# Shaping a minibinder for an ArsR-type protein

A phenylalanine sits in a target loop, beside a hydrophobic stretch of helices edged with charged residues. The target is an HTH arsR-type domain-containing protein from Bacteria candidate phyla, and our design is an 85-residue minibinder. Every structure and binding effect here is computed rather than measured.

Target sequence: MRDLKTAVRYLFISKVRIKVLRLFFLHPDVPYHIRGVVREVGEEINAVRRELLRLEHIRLLKSERKGNRLYFTLIDTFPFFDELLSIVYKTYGLGGEIIRCQKELGDVKYALLTKSYTKGIKTGMQDIDLLLIGKVNVPALTAAVQRAERQTGREINYTVLKESEFILRKKRRDVFVLGMLSGSKVMLIGDEDELVL

Starting binder: DLIREQLLLLLEVFFAFFGPHEEFAEDFERLLEAIESDGDGNRDDLREALEELYEKVRKKDDDSLSIRDFRIFLRFVARFLSRKQ

The predicted pose of the binder on its target:
Amino acid sequence: MRDLKTAVRYLFISKVRIKVLRLFFLHPDVPYHIRGVVREVGEEINAVRRELLRLEHIRLLKSERKGNRLYFTLIDTFPFFDELLSIVYKTYGLGGEIIRCQKELGDVKYALLTKSYTKGIKTGMQDIDLLLIGKVNVPALTAAVQRAERQTGREINYTVLKESEFILRKKRRDVFVLGMLSGSKVMLIGDEDELVL
Amino acid sequence: DLIREQLLLLLEVFFAFFGPHEEFAEDFERLLEAIESDGDGNRDDLREALEELYEKVRKKDDDSLSIRDFRIFLRFVARFLSRKQ
């Protein structure tokens, strides 16, 4: 009886929380003050303030006063940081578009978002945001990327490799491929365990 | 205490994005109860609740994105709890 009410309450509260989390995870290097968050998420200011303070309390966000304003940023040592990041990036923006139109993209064996895209970590090589491995329908991919750029306001760089080329480069320990396989990534298509074999 | 609230956030976010089917509502409540329990025994109850939920999701004959992500998510949580033995 109260089980359904509890589930509805979580979903209701989660709407504001989800929008706030989405904002911060999609712009990991941008500090936001309270009115900036309200402007971006379009929710009531007291609800936004409560969520920001709760997220700070559980140490997902930290705050710093700068002049008359309190600015919030993500804490990347949060225990479930990568799991939350993965959820956000799979459900909105580039990851959401790739997953949504997967059938139209051709025979894609793997698709992933790089740590450069999801965490702003620059590698010193030409950084890409999205790597696809397989036989890709390029017009469909271009359209999906363009929709994601409009939705997020972020310029997106991507690379497509044929599966045979990926296998060969991995066997040769190609620096670009090994760099993409190591460390943080968000898998959109395909199994990470199979990818890194 | 703090880790419980952090885990609750993760579970809330997952269910908000992927939507719990009514068939998992009772499992979610059992998981919440396990998280809110006190003492070291909470770890065993939490692990048991997670394993039961994972088995239900794994057995489901549905390869929709929400179910696939739910399986992956539960494996991450299970691995996290196992590594802190």

The binder's helix 1 supplies most of the interface, flanked by helices 2 and 4. Each candidate is built on and compared with the template, the best design so far.

## p.Phe80Trp

Problem: What's p.Phe80Trp, in binder helix 4, likely to do to binding?

Solution: Likely nothing. Either ring rests against target Pro79 and Phe80, the loop phenylalanine, so the extra bulk apparently adds little. The template stays.

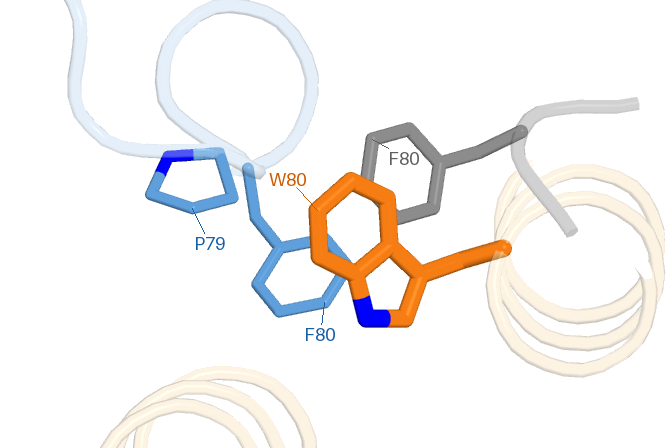
Binder change p.Phe80Trp, with the old side chain gray, the new one orange, and target Pro79 and Phe80 blue. Each close-up shows one of several predicted models, with close polar atoms joined by dashes; the description keeps to bonds found in a majority of the models.

## p.Gln6Leu

Problem: How would you describe the impact of p.Gln6Leu, in helix 1, on binding?

Solution: Strongly negative, most likely. Binder Gln6 hydrogen-bonds to the backbone of target Ile58 while lying against target Phe78, Pro79 and Phe80. Leucine cannot form that bond, a plausible cause, though this candidate cannot be placed reliably on the target. We keep glutamine.

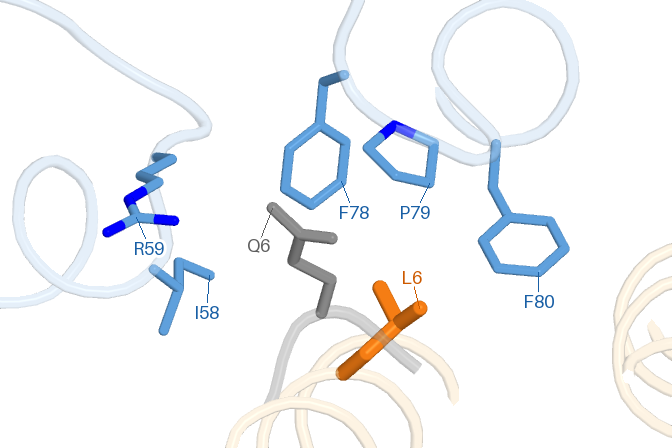
Change p.Gln6Leu near target Ile58, Arg59, Phe78, Pro79 and Phe80.

## p.Val13Thr + p.Ala16Leu + p.Leu65Arg

Problem: Is the interaction likely to be reinforced by p.Val13Thr + p.Ala16Leu + p.Leu65Arg?

Solution: Yes, likely reinforced. In helix 1, Thr13 trades target Ile18 for Leu21, and the longer Leu16 reaches target Ile13 as well as Ile18. In helix 4, Arg65 still touches target Ile99 and adds a hydrogen bond to the backbone of target Leu188, despite the nearby positive charge of target Lys90. Binder Glu12 and Glu36 gain salt bridges to target Arg54 and Arg9, respectively. No single change can claim the credit, and all three enter the template.

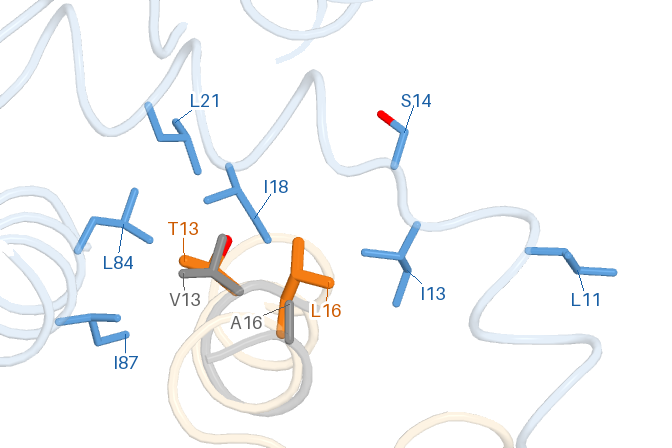
Changes p.Val13Thr + p.Ala16Leu among target Ile13, Ile18, Leu21, Leu84 and Ile87.

## p.Glu36Gly

Problem: If the binder carried p.Glu36Gly, would its binding get stronger?

Solution: No, it is predicted to weaken instead. The salt bridge to target Arg9 disappears, and glycine makes no lasting contact in its place. Its flexibility may also loosen binder helix 2. We keep glutamate.

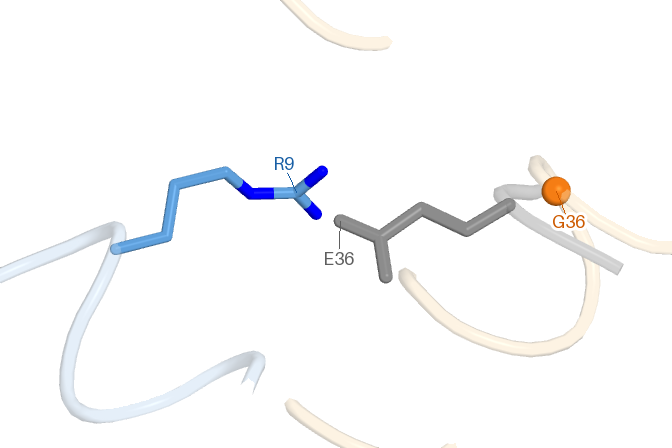
Change p.Glu36Gly with target Arg9.

## p.Glu5Tyr + p.Leu7Phe + p.Phe14Leu

Problem: What's p.Glu5Tyr + p.Leu7Phe + p.Phe14Leu, all in helix 1, likely to do to binding?

Solution: Likely diminish it. Binder Tyr5 gives up glutamate's hydrogen bond to target His57 and only grazes target Ile58. Binder positions 7 and 14 keep their target partners, Phe80 and Ile87, but the bridge to target Arg9 goes. The lost polar contacts may matter, though no change is isolated. The template stands.

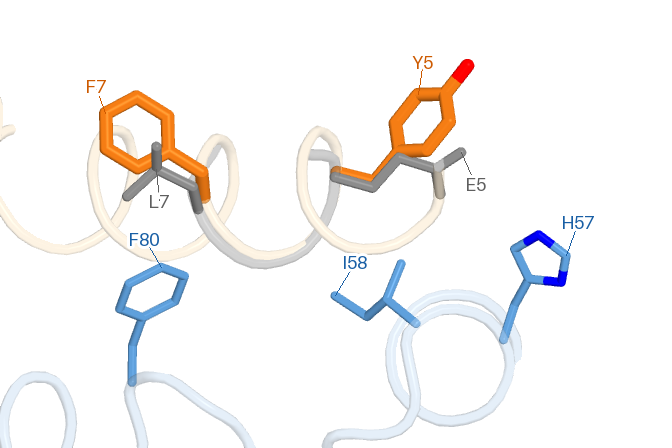
Changes p.Glu5Tyr + p.Leu7Phe near target His57, Ile58 and Phe80.

## p.Glu29Ile + p.Glu36Phe + p.Arg65Ile

Problem: How would you describe the impact of p.Glu29Ile + p.Glu36Phe + p.Arg65Ile on binding?

Solution: Negative, most likely. In helix 2, neither hydrophobic replacement finds a partner, whereas Glu29 brushes the target and Glu36 pairs with its Arg9. Binder Ile65 retains target Ile99 but cannot hydrogen-bond to target Leu188. Polar bonds seem to be surrendered for little return, so we carry nothing forward.

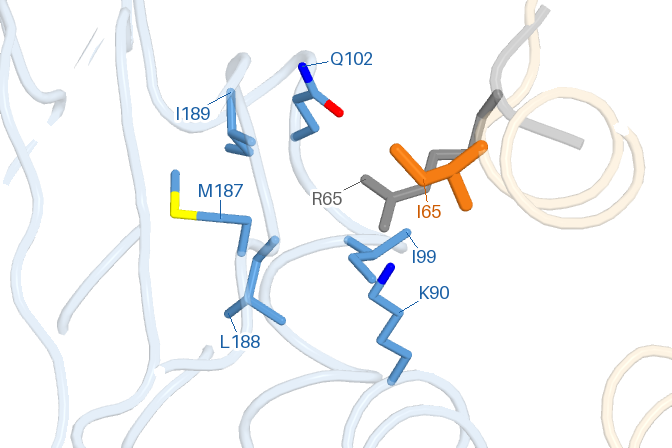
Change p.Arg65Ile near target Lys90, Ile99 and Leu188.

## p.Phe80Leu

Problem: Is the interaction likely to be reinforced by p.Phe80Leu?

Solution: No, likely undermined. Leucine still meets target Phe80, but binder Asp69 loses its salt bridge to target Lys90. Since tryptophan is tolerated here, the position may prefer an aromatic ring. The template keeps phenylalanine.

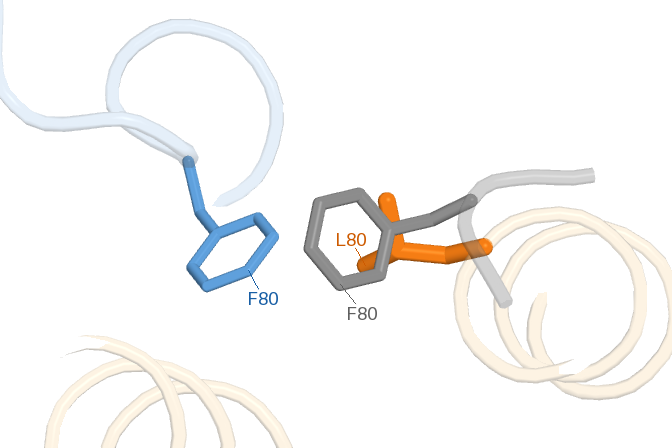
Binder change p.Phe80Leu beside the target's own Phe80.

## p.Leu9Phe + p.Ile72Thr

Problem: If the binder carried p.Leu9Phe + p.Ile72Thr, would its binding get stronger?

Solution: Yes, it is expected to strengthen. In helix 1, Phe9 keeps target Arg17, Leu55 and Ile58 and extends to Leu21, Leu60 and Leu84, apparently filling a hydrophobic pocket more fully. Position 72, in helix 4, has no persistent target contact either way, making the ring the likelier, though unproven, cause. Both changes join the template, even though binder Glu36 loses its bridge to target Arg9.

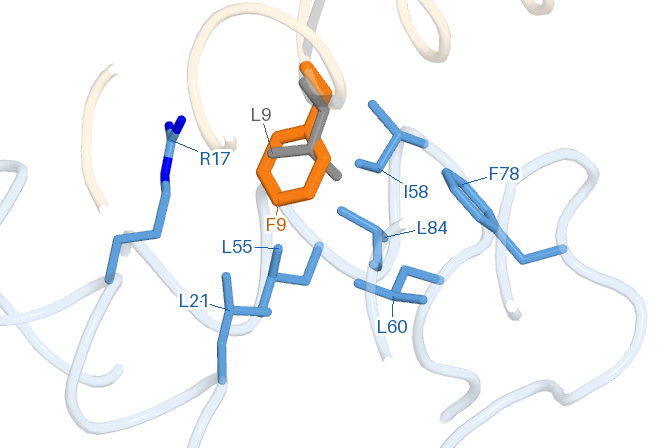
Change p.Leu9Phe among target Arg17, Leu21, Leu55, Ile58, Leu60 and Leu84.

## p.Leu16Asn

Problem: What's p.Leu16Asn likely to do to binding?

Solution: Likely enhance it. In the template, binder Leu16 lies against target Ser14, Arg17 and Ile18. Asparagine touches target Ile13 and Ile18 and hydrogen-bonds to the backbone of Ser14. An amide probably suits this loop because it can satisfy a backbone group that leucine merely covers. Asn16 enters the template.

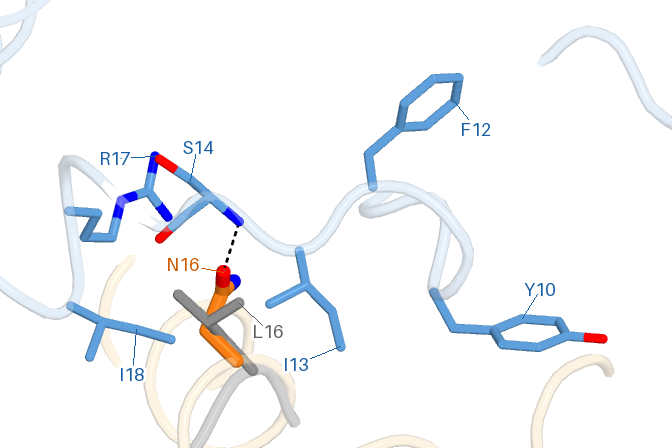
Change p.Leu16Asn near target Ile13, Ser14, Arg17 and Ile18.

## p.Leu7Met + p.His21Pro + p.Arg68Thr

Problem: How would you describe the impact of p.Leu7Met + p.His21Pro + p.Arg68Thr on binding?

Solution: Strongly negative, most likely. Binder Met7 meets target Phe80 as leucine does, while binder positions 21, in a loop, and 68, in helix 4, have no regular target partner before or after. Contacts even appear elsewhere, so they do not explain the drop. The template stays.

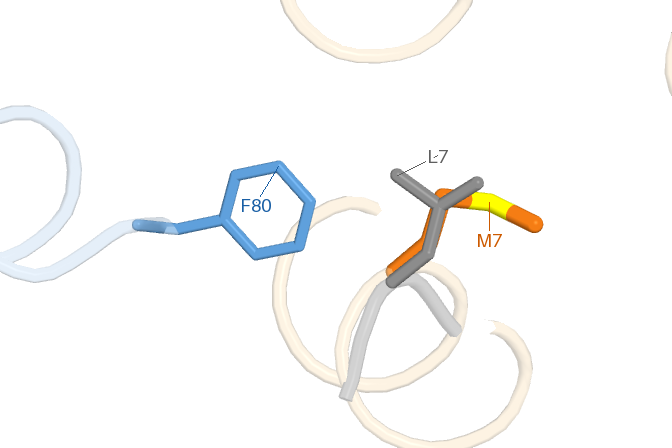
Change p.Leu7Met beside target Phe80.

## p.Leu7Met + p.Arg79Lys

Problem: Is the interaction likely to be reinforced by p.Leu7Met + p.Arg79Lys?

Solution: No, likely undermined severely. Binder position 7 again keeps target Phe80, and neither side chain at 79, in helix 4, engages the target consistently. The recurring methionine raises suspicion, as it is more flexible than leucine, but the contacts reveal no cause. Neither change is kept.

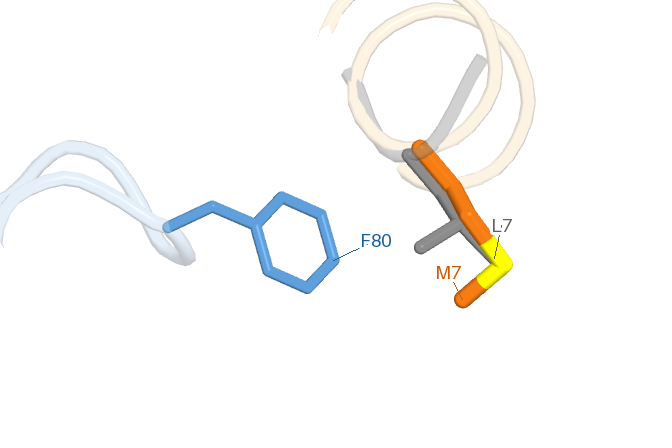
Change p.Leu7Met in this candidate, with target Phe80.

## p.Asp63Asn + p.Arg65Ile + p.Phe76Ala

Problem: If the binder carried p.Asp63Asn + p.Arg65Ile + p.Phe76Ala, would its binding get stronger?

Solution: No, it is predicted to weaken greatly. Binder Ile65 forfeits the bond to target Leu188, and Ala76 loses the ring's contacts with target Phe80 and Glu83. Binder loop position 63 has no settled target contact in either form. Helix 4 plausibly loses its grip, and we retain the template.

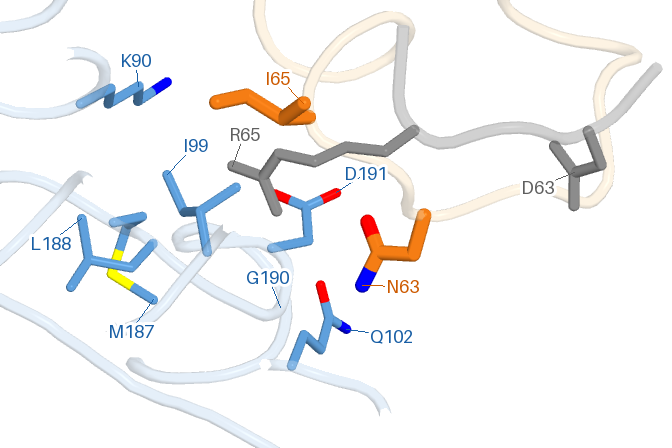
Changes p.Asp63Asn + p.Arg65Ile with target Lys90, Ile99, Leu188 and Asp191.

## p.Ile3Leu + p.Leu7Met + p.Asp63Asn

Problem: What's p.Ile3Leu + p.Leu7Met + p.Asp63Asn likely to do to binding?

Solution: Likely diminish it sharply. In helix 1, Leu3 preserves the contacts with target Pro79 and Phe80, and Met7 the one with Phe80, while binder Asn63 remains unengaged. Nothing there explains the loss. Every candidate with Met7 fares far worse, which implicates methionine, although it is never tried alone. The template holds.

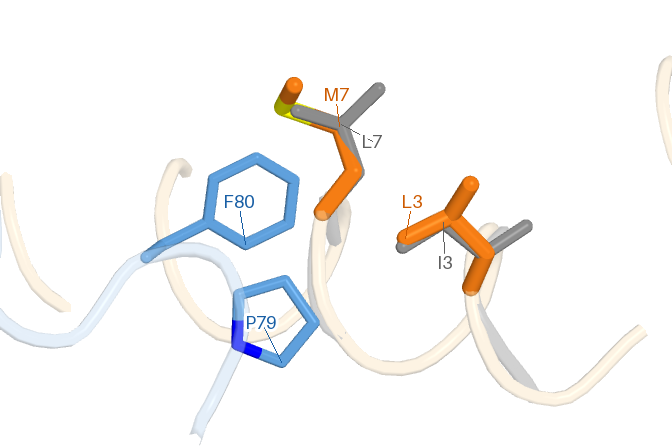
Changes p.Ile3Leu + p.Leu7Met beside target Pro79 and Phe80.

## p.Asn16Leu + p.Arg65Ile

Problem: How would you describe the impact of p.Asn16Leu + p.Arg65Ile on binding?

Solution: Strongly negative, most likely. Binder Leu16 touches target Tyr10, Ser14, Arg17 and Ile18, and Ile65 stays against target Ile99, but the hydrogen bonds to the target backbone at Ser14 and Leu188 vanish. Packing apparently cannot replace them. We keep asparagine and arginine.

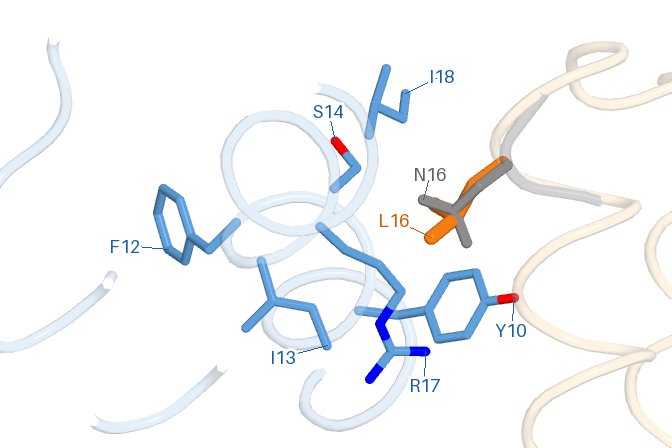
Change p.Asn16Leu near target Tyr10, Ser14, Arg17 and Ile18.

## p.Phe76Ala

Problem: Is the interaction likely to be reinforced by p.Phe76Ala alone?

Solution: No, likely undermined. Alanine still touches target Glu83, but both it and binder Ile3 lose target Phe80, suggesting that the ring supports packing around that residue. The drop is smaller than with p.Asp63Asn + p.Arg65Ile added, so that pair probably carries its own cost. The template stays.

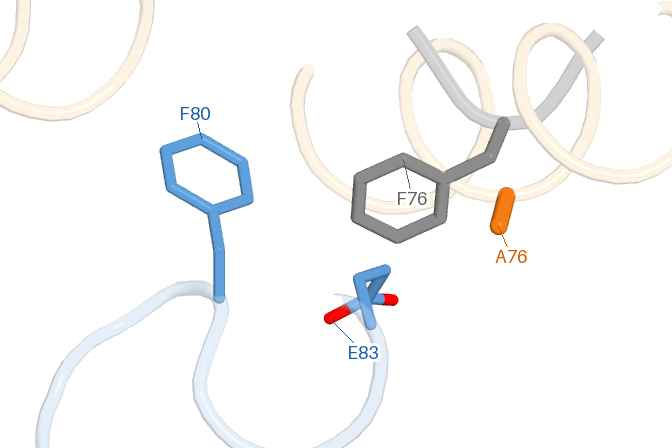
Change p.Phe76Ala with target Phe80 and Glu83.

## The resulting design

The best design carries p.Leu9Phe + p.Val13Thr + p.Ala16Asn + p.Leu65Arg + p.Ile72Thr. Its interface is modelled with confidence, and its predicted binding is far better than that of the starting binder.

Final binder: DLIREQLLFLLETFFNFFGPHEEFAEDFERLLEAIESDGDGNRDDLREALEELYEKVRKKDDDSRSIRDFRTFLRFVARFLSRKQ

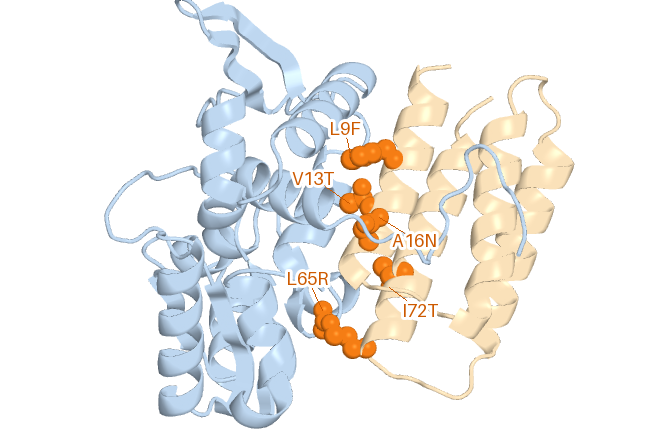
The final complex, with the target pale blue, the binder pale orange, and side chains that differ from the start as orange spheres.

## What does this target want?

The predictions favor a hydrophobic face on binder helix 1, with Phe9 in the pocket around target Leu21, Leu55 and Leu60, and Phe14, Phe17 and Phe18 over target Ile87. Around target Phe80, they favor keeping binder Ile3, Leu7 and Leu10, with aromatic rings at binder positions 76 and 80.

They also favor polar side chains that reach the target's backbone: binder Gln6 to Ile58, Asn16 to Ser14, and Arg65 to Leu188. Binder Glu12 and Asp69 pair with positive target residues, though neither is tested directly.

The predictions argue against making those backbone partners hydrophobic, shrinking the helix 4 rings, placing glycine at binder position 36 and, by inference from combined changes, placing methionine at binder position 7.